User: A phenylalanine sits in a loop beside a stretch of β-sheet on my target, S-adenosylmethionine decarboxylase proenzyme. How does my 73-residue helical minibinder meet that site?

Target: MNALGKHVIAEFYECDYETINNHELVEDIMLKSVDLSGATTIKSVFHRFSPYGVSGVVVVSESHFAIHTWPEYGYCAVDVFTCGDLIDNQAALDYLKEKFGSKNVSVVEMKRGVLNLGVDLHHKPVGN

Starting binder: GLSPKEVREALEELGEKFKRDFKDADSGEGFAALDQFFADFMNVLAANPDLSSEDREEFMMLMGDLVEEALNQ

Advisor: That residue, target Phe49, touches binder Phe22 and Ser27. The binder's second and third helices lie across the neighbouring strands, where valines mix with histidines and charged residues. All structures and effects described here come from computation, not experiment. Each trial is compared with the reference, meaning the best design so far.

User: Assume p.Glu57Arg is introduced. Is binding predicted to drop?

Advisor: No, it is predicted to stay level. Glu57, in helix 3, only grazes target Ser61, and arginine finds no lasting partner. The position seems too peripheral for its charge to matter.

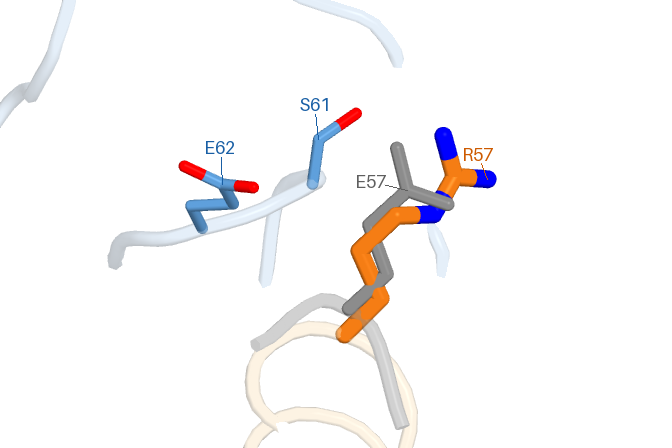
The p.Glu57Arg edit near target Ser61 and Glu62, with the old side chain gray, the new one orange and target residues blue. Here and below, any dashes link polar atoms that lie close in one sampled model; the description keeps to bonds found in a majority of the models.

User: Does p.Leu34Asn reduce binding?

Advisor: Yes, it reduces predicted binding. Leu34, in helix 2, brushes target Ser55, whereas asparagine forms a hydrogen bond with it. Burying an amide strips away its water, and the new bond probably does not repay that cost. Leucine stays.

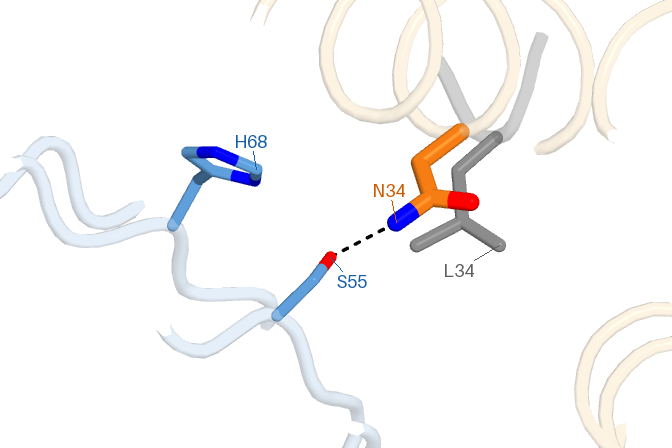
The p.Leu34Asn edit with target Ser55 and His68.

User: Does the p.Glu68Leu variant retain less affinity than the reference?

Advisor: Yes, it is predicted to retain less. Glu68, in helix 3, forms a salt bridge with target Lys43 and rests against target Val45. Leucine keeps only the valine contact. Binder Val67 also loses target Val57, although binder Glu57 gains target Ile42. Leaving Lys43 without this neighbour may explain the drop.

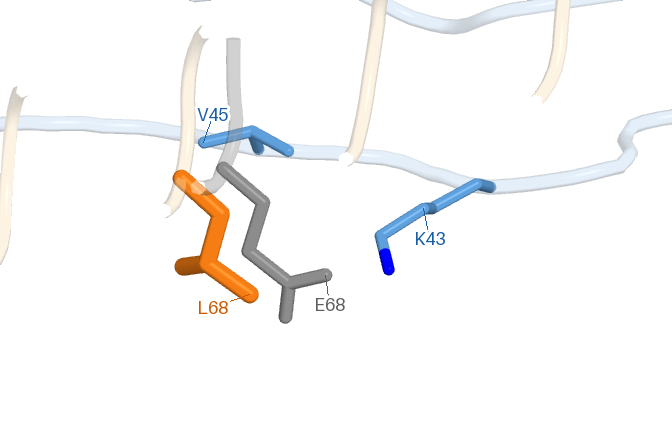
The p.Glu68Leu edit with target Lys43 and Val45.

User: What verdict would you give p.Met60Lys?

Advisor: Unfavourable; computed binding goes down. Met60, in helix 3, spreads across target Val59, Ser61, Glu62 and Ser63. Lysine holds only Ser61, with a hydrogen bond to its backbone. A flexible, uncharged side chain appears to cover this patch better than one with a charged tip.

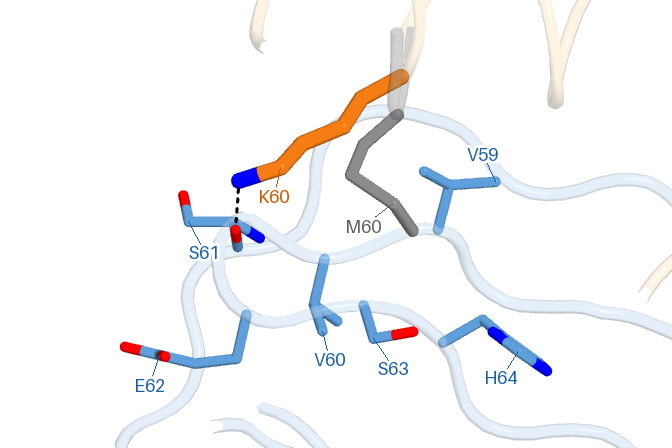
The p.Met60Lys edit with the target segment from Val59 to His64.

User: Does p.Val67Ala make this a weaker binder?

Advisor: No, modelled binding is essentially unchanged. Val67, in helix 3, nestles against target Val45 and Val57, which the shorter alanine hardly reaches. Binder Met63 gains target Val59, while binder Met42 loses target His64. The valine's contacts seem dispensable, but a tie leaves the reference as it is.

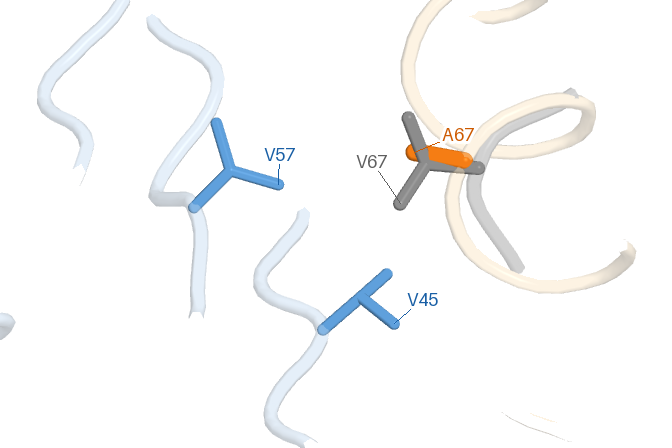
The p.Val67Ala edit with target Val45 and Val57.

User: Suppose p.Ala25Met is introduced. Is binding expected to fall?

Advisor: No, it is expected to stay level. Ala25 lies in a binder loop and just skims target Phe49. Methionine settles on nothing in the target, so its extra length apparently goes unused. Binder Val67 slips off target Val57 without evident cost.

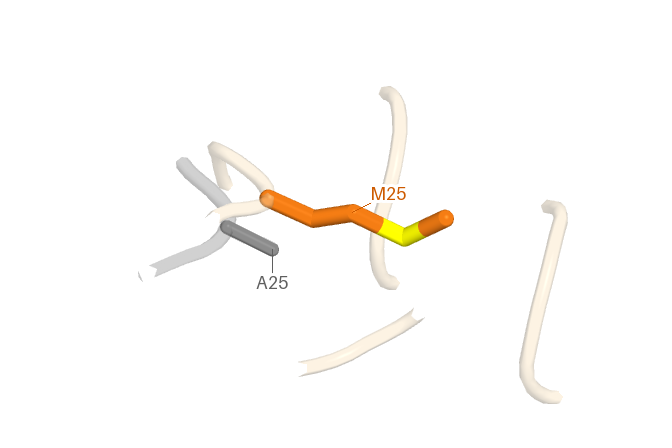
The p.Ala25Met edit, with no target residue close enough to be drawn.

User: Does p.Asp65Thr reduce binding?

Advisor: No, predicted binding holds. Asp65, in helix 3, forms a salt bridge with target Lys43, which neutral threonine only brushes. Binder Asp35 gains target His68, and binder Val67 loses target Val57. The bridge may be expendable because binder Glu68 still pairs with the same lysine.

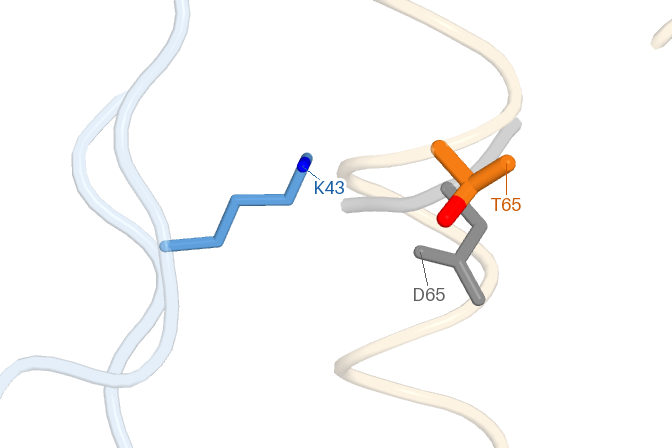
The p.Asp65Thr edit with target Lys43.

User: Does the p.Ser27Arg variant retain less affinity than the reference?

Advisor: No, it is predicted to hold more. Ser27, in helix 2, touches only target Phe49. Arginine keeps that contact, lies against target Tyr52 and Trp70, hydrogen-bonds to the Tyr52 backbone and forms a salt bridge with target Glu72. Its long stem and flat, positive tip plausibly suit this aromatic corner with an acid beside it. Elsewhere, binder Asp35 and Val67 shift contacts as in the previous trial. This variant becomes the reference.

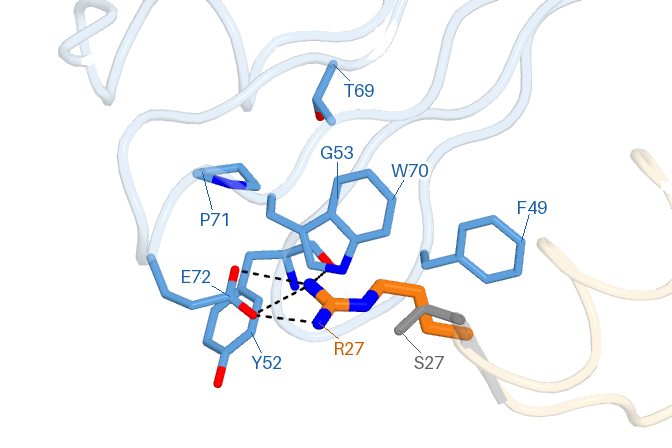
The p.Ser27Arg edit with target Phe49, Tyr52, Trp70 and Glu72.

User: What is your verdict on p.Glu68Trp?

Advisor: Neutral; computed binding is flat. Tryptophan gives up the salt bridge but, like glutamate in this reference, lies against both target Lys43 and Val45. Leucine, which fares worse, misses the lysine. Contact with Lys43 may therefore matter more than charge, though the two trials use different references.

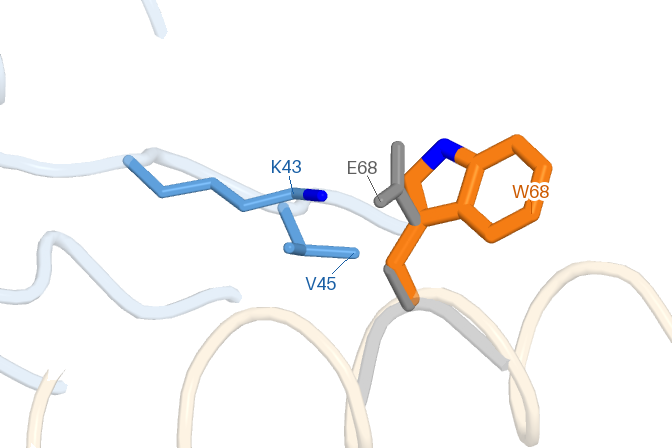
The p.Glu68Trp edit with target Lys43 and Val45.

User: Does p.Asp35Met make the binder weaker?

Advisor: Yes, far weaker in the prediction. Asp35, in helix 2, touches target His68 and hydrogen-bonds to it. Methionine leans on target Asp79 instead. Binder Phe31 loses target Phe49 and Ser55, and binder Leu34 loses His68. New contacts from binder Met61 to target Lys43 and from the binder's Leu71 backbone to target His47 do not compensate. The short, polar aspartate probably helps seat this whole part of helix 2.

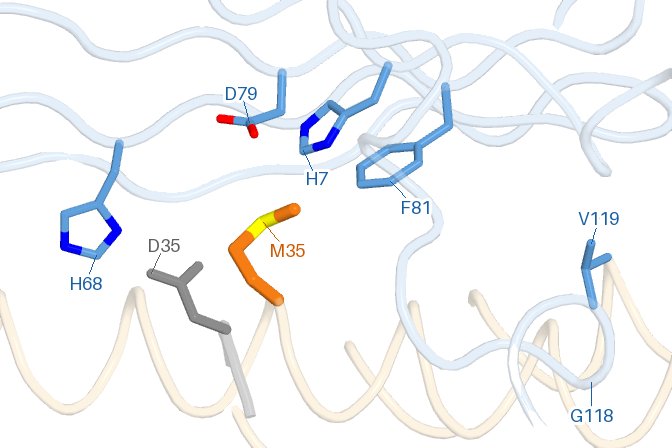
The p.Asp35Met edit with target residues including His68 and Asp79.

User: Assume p.Gly30Ala is made. Is binding predicted to drop?

Advisor: No, it is predicted to stay about the same. Gly30, in helix 2, scarcely meets target Phe49, while alanine's methyl group rests against it. Binder Met61 also reaches target Lys43. There seems to be room for a methyl but little reward, and glycine stays.

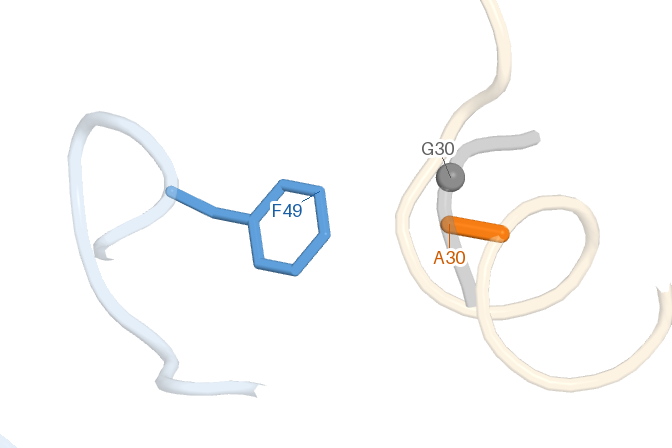
The p.Gly30Ala edit with target Phe49.

User: Does p.Arg27Glu reduce binding?

Advisor: Yes, it sharply reduces predicted binding. Arginine's contacts with target Phe49, Tyr52 and Trp70 disappear, along with its hydrogen bond, and the salt bridge to target Glu72 gives way to neighbouring negative charges. Lost contact and repulsion probably both contribute, though this trial cannot separate them. Arg27 stays.

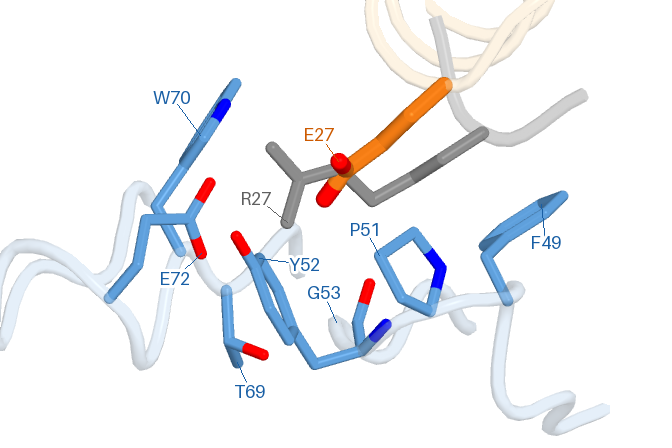
The p.Arg27Glu edit with target Phe49, Tyr52, Trp70 and Glu72.

User: Does the p.Leu71Phe variant keep less affinity than the reference?

Advisor: No, its modelled affinity is higher. Leu71, near the end of helix 3, touches target Val45 and His47. Phenylalanine keeps both and adds target Phe46, while binder Met61 gains target Lys43. The broad ring likely covers this strand more fully. The edit joins Arg27 in the reference.

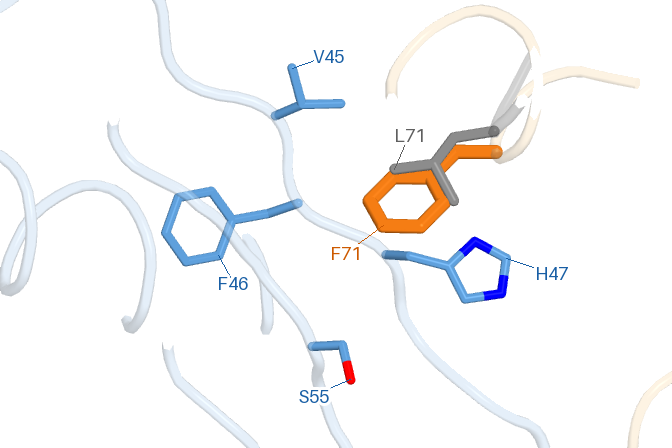
The p.Leu71Phe edit with target Val45, Phe46, His47 and Ser55.

User: How would you judge p.Gly30Tyr?

Advisor: Unfavourable; predicted binding goes down. Tyrosine makes fuller contact with target Phe49 than glycine does, but binder Arg27 loses target Trp70. Since alanine is tolerated here, the likely problem is bulk, with the ring crowding the arginine about a helical turn away.

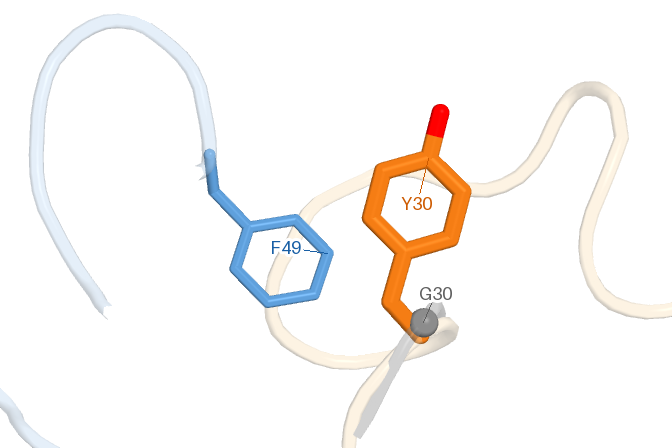
The p.Gly30Tyr edit with target Phe49.

User: Does p.Phe38Leu make this a weaker binder?

Advisor: No, it is predicted to be a stronger one. Phe38, in helix 2, meets target Val57, His64 and Ala66, and leucine keeps all but Ala66. Meanwhile, binder Phe31 gains target Val54 and Thr69, binder Met63 gains target Val59, and binder Met61 loses target Lys43. A smaller hydrophobic side chain may let its neighbours settle closer to the sheet. This edit is carried forward.

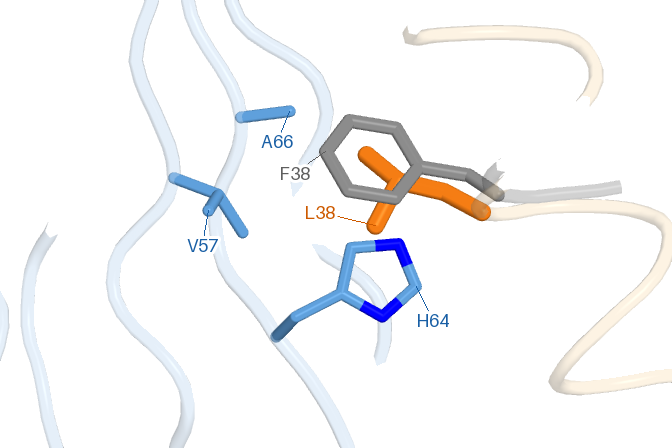
The p.Phe38Leu edit with target Val57, His64 and Ala66.

User: Suppose p.Met61Glu is introduced. Is binding predicted to drop?

Advisor: No, it is predicted to stay level. Methionine and glutamate both lie against target Ile42 from helix 3. Glutamate's carbon stem may supply enough nonpolar contact while its charge stays in water. The reference keeps methionine.

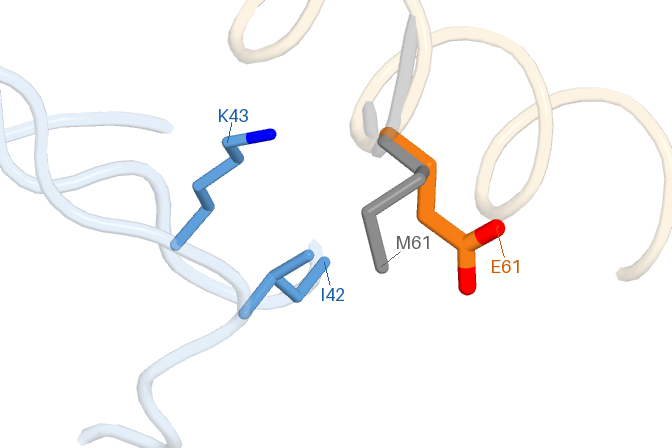
The p.Met61Glu edit with target Ile42 and Lys43.

User: Which design ranks highest overall?

Advisor: The one combining p.Ser27Arg, p.Phe38Leu and p.Leu71Phe. It is predicted to bind far better than the starting design, and its interface is modelled with confidence.

Final binder: GLSPKEVREALEELGEKFKRDFKDADRGEGFAALDQFLADFMNVLAANPDLSSEDREEFMMLMGDLVEEAFNQ

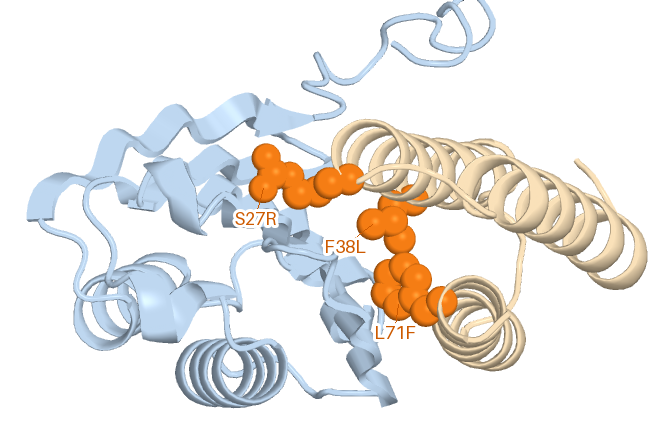
The whole final complex, with the target pale blue, the binder pale orange and the side chains that differ from the start as orange spheres.

User: What does this target want from a binder?

Advisor: On binder helix 2, the predictions favour arginine at position 27, reaching the target's Phe49, Tyr52, Trp70 and Glu72, and aspartate at 35, hydrogen-bonded to target His68. Between them, binder Phe31 makes broad contact, although no trial tests it. Leucine is preferred over asparagine at 34 and over phenylalanine at 38, and position 30 does best kept small.

On binder helix 3, they favour methionine at 60 beside target Val59, phenylalanine at 71 along target Val45 to His47, and a side chain at 68 that reaches both target Lys43 and Val45. Binder positions 57, 61, 65 and 67, like 25 in the loop, each tolerate the one replacement tried.

The largest predicted penalties come from glutamate at binder position 27 and methionine at 35, so avoid those first, followed by tyrosine at 30, asparagine at 34, lysine at 60 and leucine at 68. Across the interface, the predictions favour side chains that fit their own patch of the target while leaving their neighbours well seated.